# Design review: a nanobody against a CdiI immunity protein

The target was a CdiI immunity protein domain-containing protein from Actinomycetes.

Target sequence: MIDEEFSAALRAYHEAWHQYRYDPARQRGEAVLKQRFLAAVGSERGPELWAAIRALQAEADRVPDLGGPLTNYIDAIYAWAATHPEVDPSEMRAIIDPLIFNHR

Starting nanobody, numbered sequentially along the chain: QVQLVETGGGLVQPGGSLRLSCTASGFDFHDYSMNWVRQAPGKGLEWLSSIYDEEGALLYADSVKGRFTISRDNAKNTLYLQMNSLQPDDTAVYFCAKIVRDGSYLYEVYWGQGTQVTVSS

Folding the sequences together gives this model.
Amino acid sequence: MIDEEFSAALRAYHEAWHQYRYDPARQRGEAVLKQRFLAAVGSERGPELWAAIRALQAEADRVPDLGGPLTNYIDAIYAWAATHPEVDPSEMRAIIDPLIFNHR
Amino acid sequence: QVQLVETGGGLVQPGGSLRLSCTASGFDFHDYSMNWVRQAPGKGLEWLSSIYDEEGALLYADSVKGRFTISRDNAKNTLYLQMNSLQPDDTAVYFCAKIVRDGSYLYEVYWGQGTQVTVSS
């Protein structure tokens, strides 16, 4: 069953990350990203949702990259993503896109 | 229809070994990477290992690296997990999983029913 609040938070996180990524003035990466996220979801639930998203990212980051074809790493990342059925699959891009971007 | 059936679970003492099997049907097994996932009591799902081919293109989570070995036999449509040096923290239901990606970020997961592994003195 989908956690709709968490899935919506991931969508807001992905939008904030996208805006941050293309901001030529960015100097304080995580702090600016967090501020954009909190502005989108609000200060009441935002801090808890931010922490949960960062924990999810840390979990995904432990999936090893041993070299070889990028498709093998991508397949493993999606196998990891499947361990979170509470997340709407379409919203996992908030975690997966930064990992693939940095993997290049 | 995709079917995945796990077998080989049971009760073992700490330090013991088990070999799990997952028999697959309803798809071209050799075309897909296959995965092992587990769920300990009261915990979420944990990805353990992925295998891409019979030649050893494979990955392990740190928690099981060196103790567990994933393998596959494409002629038998069967995925295996050899588990050695089992400890009480390995107590879980073990699932094999097939992931089907549709487009950039859409995916569907096919699970088996799972097989119980209990490590207890």

All structures and outcomes here were computed predictions, not laboratory measurements.

## The CDR3 tyrosines

With methionine in place of Tyr105, the nanobody was expected to bind about as well as the starting design. The tyrosine had rested against target Arg93 and Asp97, hydrogen-bonding to the latter, while methionine lay against Arg93 and Ile96. The hydrogen bond therefore seemed dispensable, but the mutation was not kept.

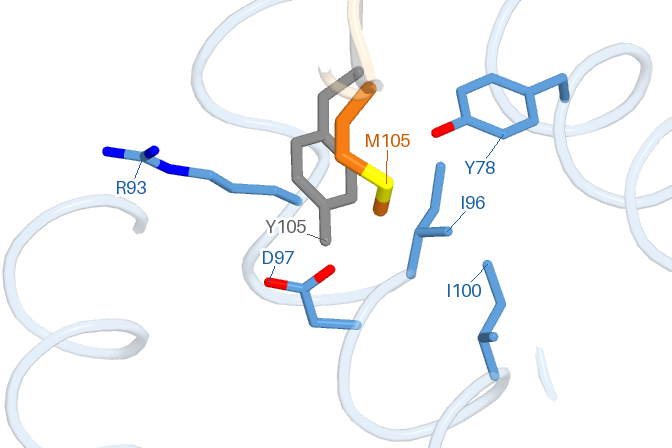
Methionine (orange) in place of binder Tyr105 (gray), with target residues in blue, including Arg93, Ile96 and Asp97. These views use one predicted model apiece and draw its polar contacts as dashes; a bond that most other predictions lack is treated as absent in the text.

Phenylalanine in place of Tyr107 left predicted binding essentially unchanged and was not adopted. Either ring contacted target Tyr78, Ala81, Ala82 and Pro89, suggesting that the hydroxyl added little here. Nearby, binder Tyr105 lost its packing against target Asp97.

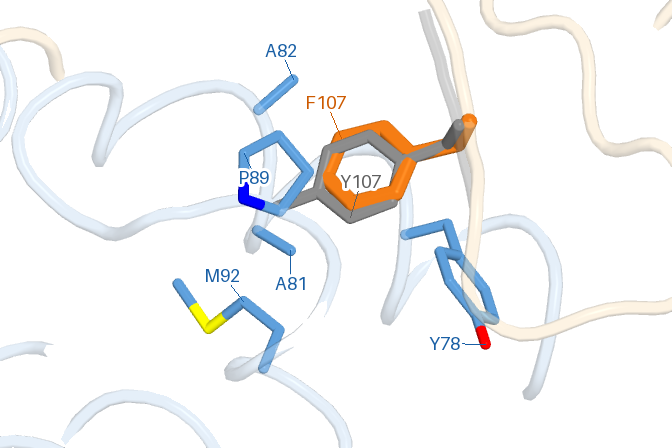
Phenylalanine in place of binder Tyr107, among target Tyr78, Ala81, Ala82, Pro89 and Met92.

## CDR2 and the target loop at Pro64

Asparagine in place of Leu59 gave a comparable predicted binder, so leucine stayed. The amide preserved leucine's contacts with target Pro64 and Leu66 and added a hydrogen bond to the Pro64 backbone, perhaps only repaying the cost of shedding water. Elsewhere, binder Tyr105 reached target Ile96, and binder Ile99 lost touch with target Tyr78.

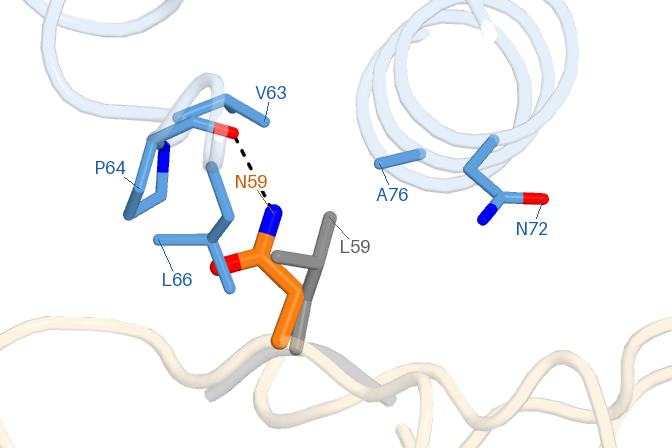
Asparagine in place of binder Leu59, near target Pro64, Leu66 and Asn72.

## The target helix from Asp75 to Ala79

Arginine in place of Ser33 was expected to make a much weaker binder. This CDR1 serine had only grazed target Asp75, and with arginine the nanobody could not be placed reliably. Although the charges were complementary, there may have been too little room for so long a side chain.

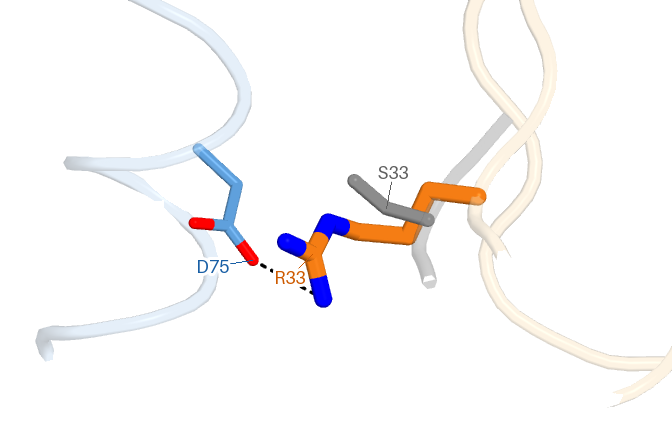
Arginine in place of binder Ser33, with target Asp75.

The variant with threonine in place of Arg101 was a poorer predicted binder. This CDR3 arginine had formed a salt bridge with target Asp75 and leaned on Tyr78. The variant's binding geometry was uncertain, but a short, neutral threonine probably lacked the reach to engage both.

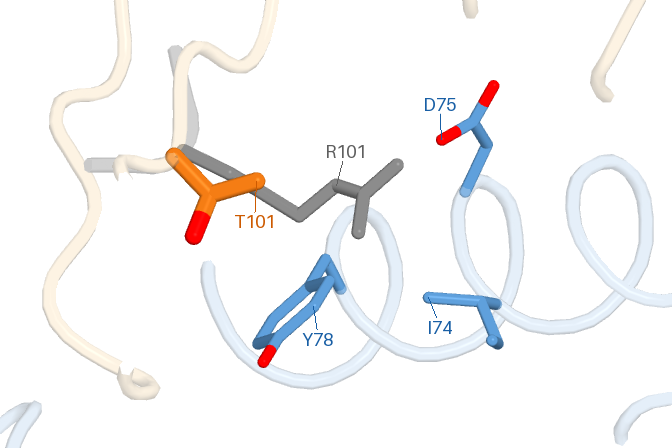
Threonine in place of binder Arg101, beside target Ile74, Asp75 and Tyr78.

Placing arginine in place of Ile99 produced a far poorer predicted binder. Isoleucine had supplied a compact, nonpolar CDR3 surface against target Tyr78 and Ala79, where burying a charge would likely be costly. No dependable model of the new interface emerged, and the starting design remained the best so far.

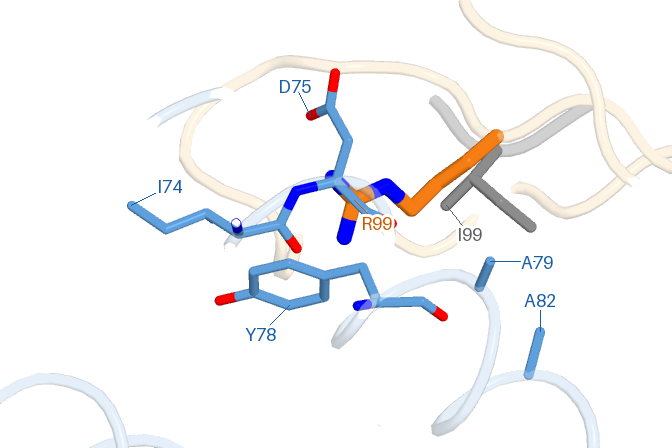
Arginine in place of binder Ile99, laid onto the earlier design's pose, near target Asp75, Tyr78, Ala79 and Ala82.

## CDR3 near target Pro89

With aspartate in place of Leu106, the nanobody was expected to be a stronger binder, and it became the best design so far. Leucine had sat against target Ser90, whereas aspartate only skimmed Pro89 and Ser90. No new contact explained the gain; possibly the loop was better off without a bulky hydrophobic group here.

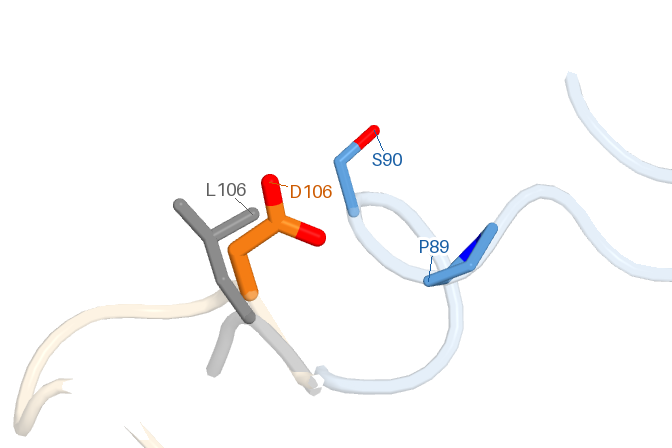
Aspartate in place of binder Leu106, with target Pro89 and Ser90.

On that background, leucine in place of Tyr107 made a much poorer predicted binder. The tyrosine had been nestled among target Tyr78, Ala81, Pro89 and Met92, and without it the complex was poorly defined. Since phenylalanine had been tolerated, the site appeared to need a flat ring as well as hydrophobicity.

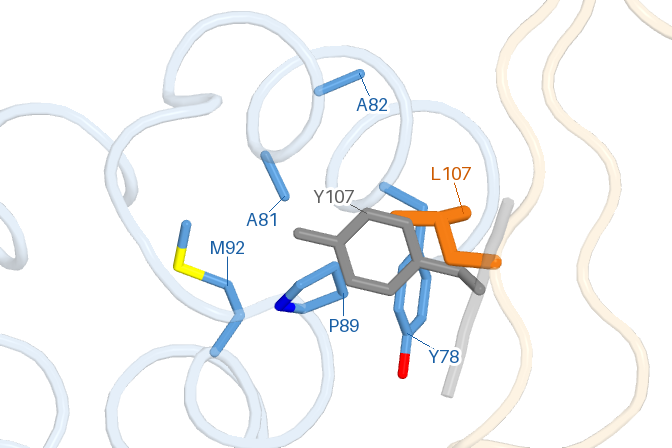
Leucine in place of binder Tyr107, near target Tyr78, Ala81, Pro89 and Met92.

## The flanks of CDR2 and CDR3

One variant combined arginine in place of Ala57 with tyrosine in place of Leu58, and was expected to be a far weaker binder. The original residues had made only glancing contact with target Asn72 and Leu66, respectively. Added bulk may have crowded this edge, but the variant had no trustworthy placement, and neither mutation could be blamed individually.

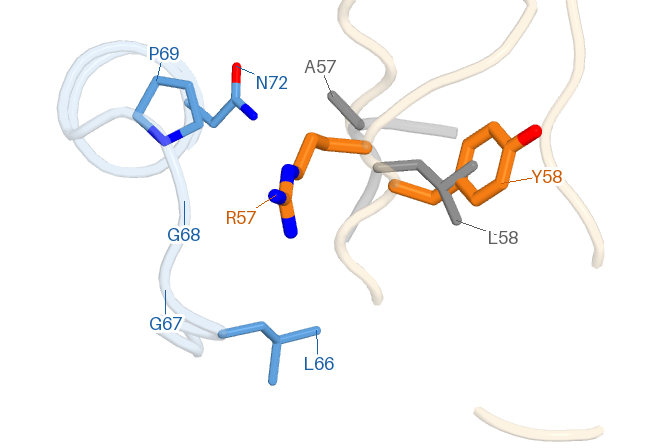
Arginine and tyrosine in place of binder Ala57 and Leu58, near target Leu66, Gly67, Gly68, Pro69 and Asn72.

Leucine in place of Val109 yielded a much poorer predicted binder. Valine had fitted against target Ala82, while leucine left the binding mode unresolved. Both are hydrophobic, so the loss suggested a need for valine's smaller size or its branching close to the backbone.

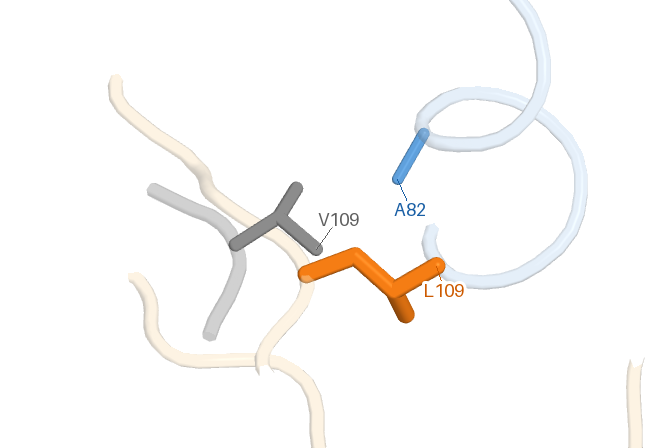
Leucine in place of binder Val109, with target Ala82.

Alanine in place of Leu58 gave a far better predicted binder and was carried forward alongside Asp106. Leucine had scarcely reached target Leu66, and alanine made no consistent contact, so direct interactions did not account for the gain. A small side chain may have let CDR2 settle more favorably, which would also fit the poor showing of the variant containing Tyr58.

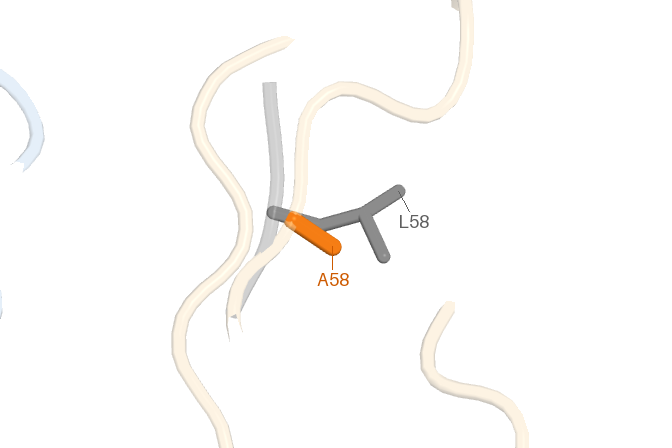
Alanine in place of binder Leu58, with no target residue close enough to be drawn.

## CDR3 and CDR1 along the target helix

With lysine in place of Arg101 and arginine in place of Tyr107, the variant was expected to be a much weaker binder than the best design so far. Lysine retained the salt bridge to target Asp75 and touched Ile74 and Tyr78. The new arginine met target Tyr78, Ala81 and Pro89 and hydrogen-bonded to the Ala81 backbone, but lacked the tyrosine's contact with Met92. Binder Ile99 also parted from target Ala82.

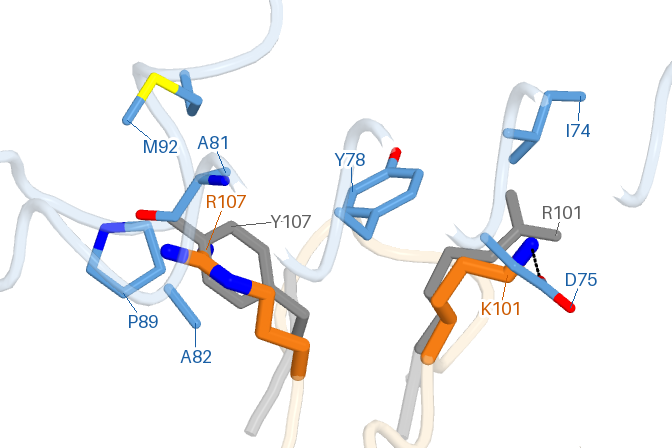
Lysine in place of binder Arg101 and arginine in place of Tyr107, near target Asp75, Tyr78, Ala81 and Met92.

By itself, arginine in place of Tyr107 also made a far poorer predicted binder. Of the tyrosine's target partners only Tyr78 remained, and binder Ile99 again lost target Ala82. This mutation was thus probably enough to explain the preceding result, leaving the effect of lysine unclear.

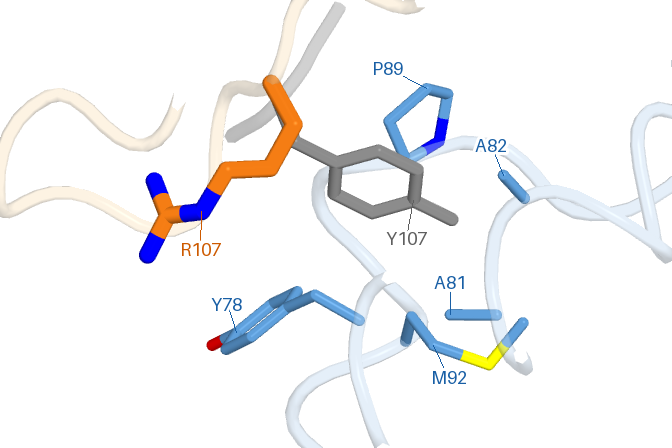
Arginine in place of binder Tyr107, near target Tyr78, Ala81, Pro89 and Met92.

Asparagine in place of Ser33 was expected to give a weaker binder. In the best design so far, serine both pressed against target Asp75 and hydrogen-bonded to it. Asparagine kept a hydrogen bond but lost the close fit, and binder Ile99 no longer met target Tyr78. As with arginine here, size was a plausible cause.

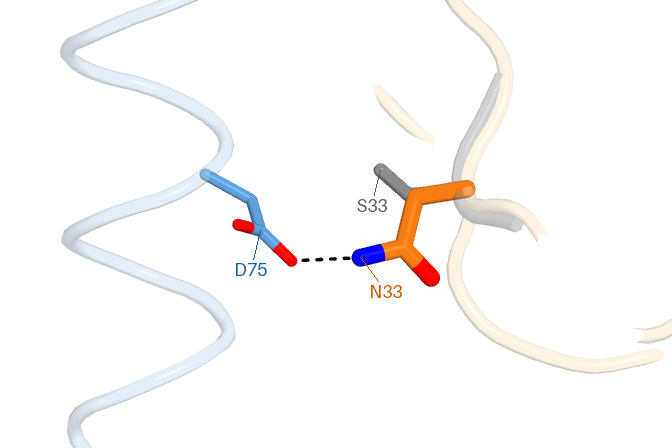
Asparagine in place of binder Ser33, with target Asp75.

Methionine in place of Ile99, together with leucine in place of Tyr105, resulted in a much poorer predicted binder. Isoleucine had contacted target Tyr78, Ala79 and Ala82, and tyrosine target Arg93; the new arrangement was too uncertain to read. The earlier tolerance at position 105 cast suspicion on the flexible methionine at 99, but the two effects were not separated.

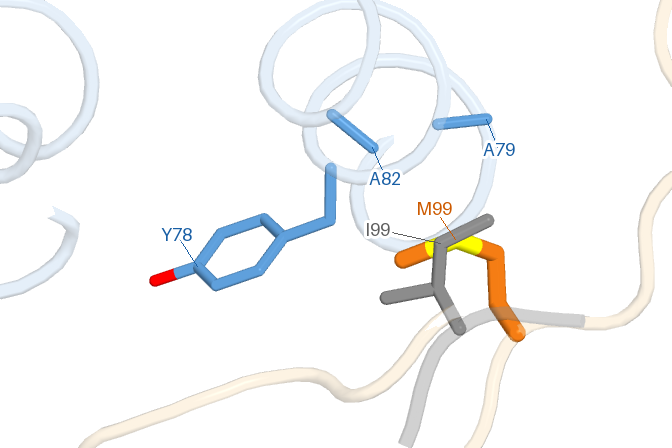
Methionine in place of binder Ile99, with target Tyr78, Ala79 and Ala82.

The nanobody carrying isoleucine in place of Tyr107 was expected to be a far weaker binder. Isoleucine reached target Tyr78 but missed Ala81, Pro89 and Met92, and the binder's framework Leu45 lost target Pro85. A branched aliphatic group again seemed unable to cover the surface that a ring did.

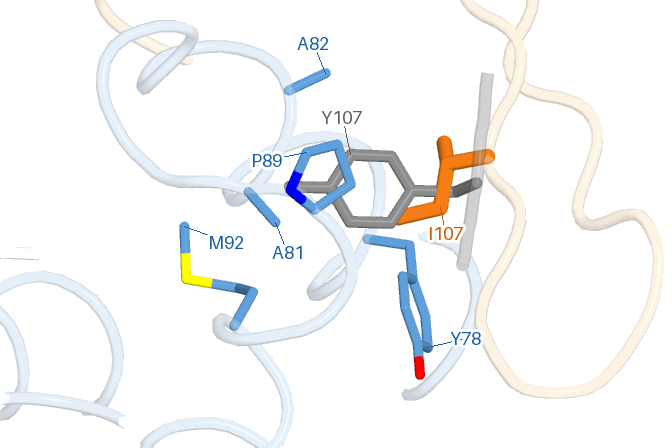
Isoleucine in place of binder Tyr107, near target Tyr78, Ala81, Pro89 and Met92.

## CDR2 near target Asn72, with CDR3

Serine in place of Tyr52 and glycine in place of Asp106 together made a better predicted binder, and both were kept. Tyrosine had lain against target Asn72 and hydrogen-bonded to its backbone, whereas serine hardly touched it. Glycine brushed target Pro89 and gave up aspartate's faint contact with Ser90. These diminished contacts did not explain the gain, which may have reflected relief of strain in either loop.

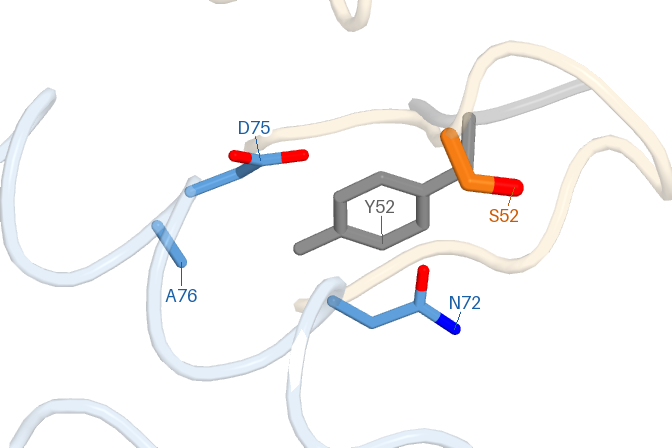
Serine in place of binder Tyr52, with target Asn72, Asp75 and Ala76.

Isoleucine in place of Leu59, paired with tyrosine in place of Arg101, was predicted to bind about as well as the best design so far, and the pair was not adopted. Isoleucine held on to target Pro64 and exchanged Leu66 for Asn72. Tyrosine spread over target Ile74, Asp75 and Tyr78, replacing the Asp75 salt bridge with a hydrogen bond. At least in this pairing, position 101 did not appear to need a positive charge.

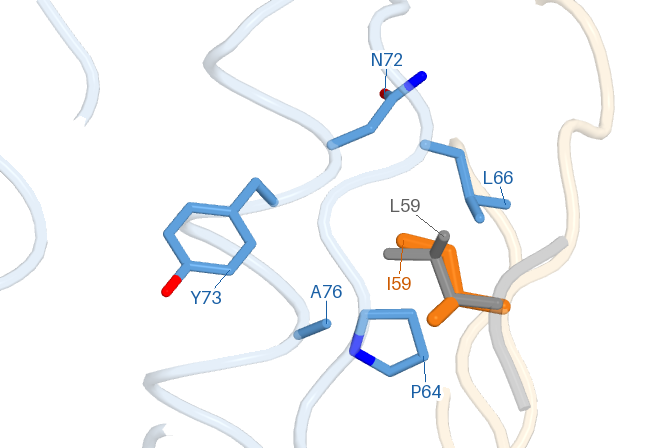
Isoleucine in place of binder Leu59, near target Pro64, Leu66 and Asn72.

## The whole interface

The best design overall had serine in place of Tyr52, alanine in place of Leu58 and glycine in place of Leu106. Its interface was modelled with confidence, and it was expected to be a much stronger binder than the starting nanobody.

Final sequence: QVQLVETGGGLVQPGGSLRLSCTASGFDFHDYSMNWVRQAPGKGLEWLSSISDEEGAALYADSVKGRFTISRDNAKNTLYLQMNSLQPDDTAVYFCAKIVRDGSYGYEVYWGQGTQVTVSS

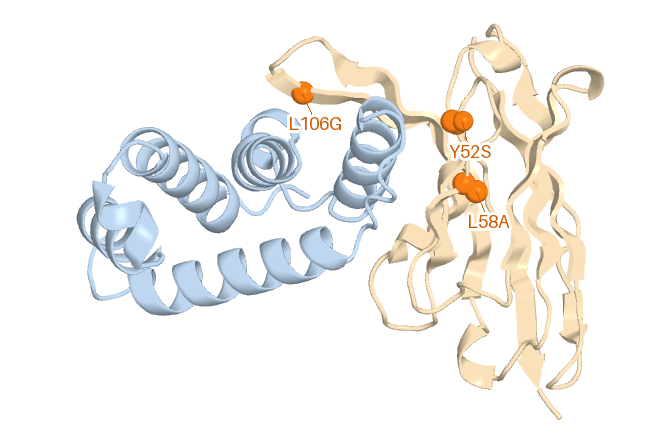
The final complex, with the target in pale blue, the binder in pale orange and side chains that differ from the start as orange spheres.

The predictions favored a close, mostly nonpolar fit along the target helix from Asp75 to Thr83. On the binder, this meant an aromatic ring at 107, isoleucine at 99 and valine at 109. Binder Asn35 and Ser50 and the framework residues Val37, Leu45, Trp47 and Trp111 also lined this helix, though they were never varied. Target Asp75 was best served by a small serine at binder position 33 and a long hydrogen-bond donor at 101, either arginine or possibly tyrosine.

Around that core, the predictions favored small binder residues: alanine at 58 and, as a pair, serine at 52 with glycine at 106. Positions 59 and 105 tolerated some change without benefit. The mutations to avoid were aliphatic or positively charged replacements for the ring at 107, arginine and perhaps methionine at 99, threonine at 101, and added bulk at 33, at 109, or at 57 and 58 together.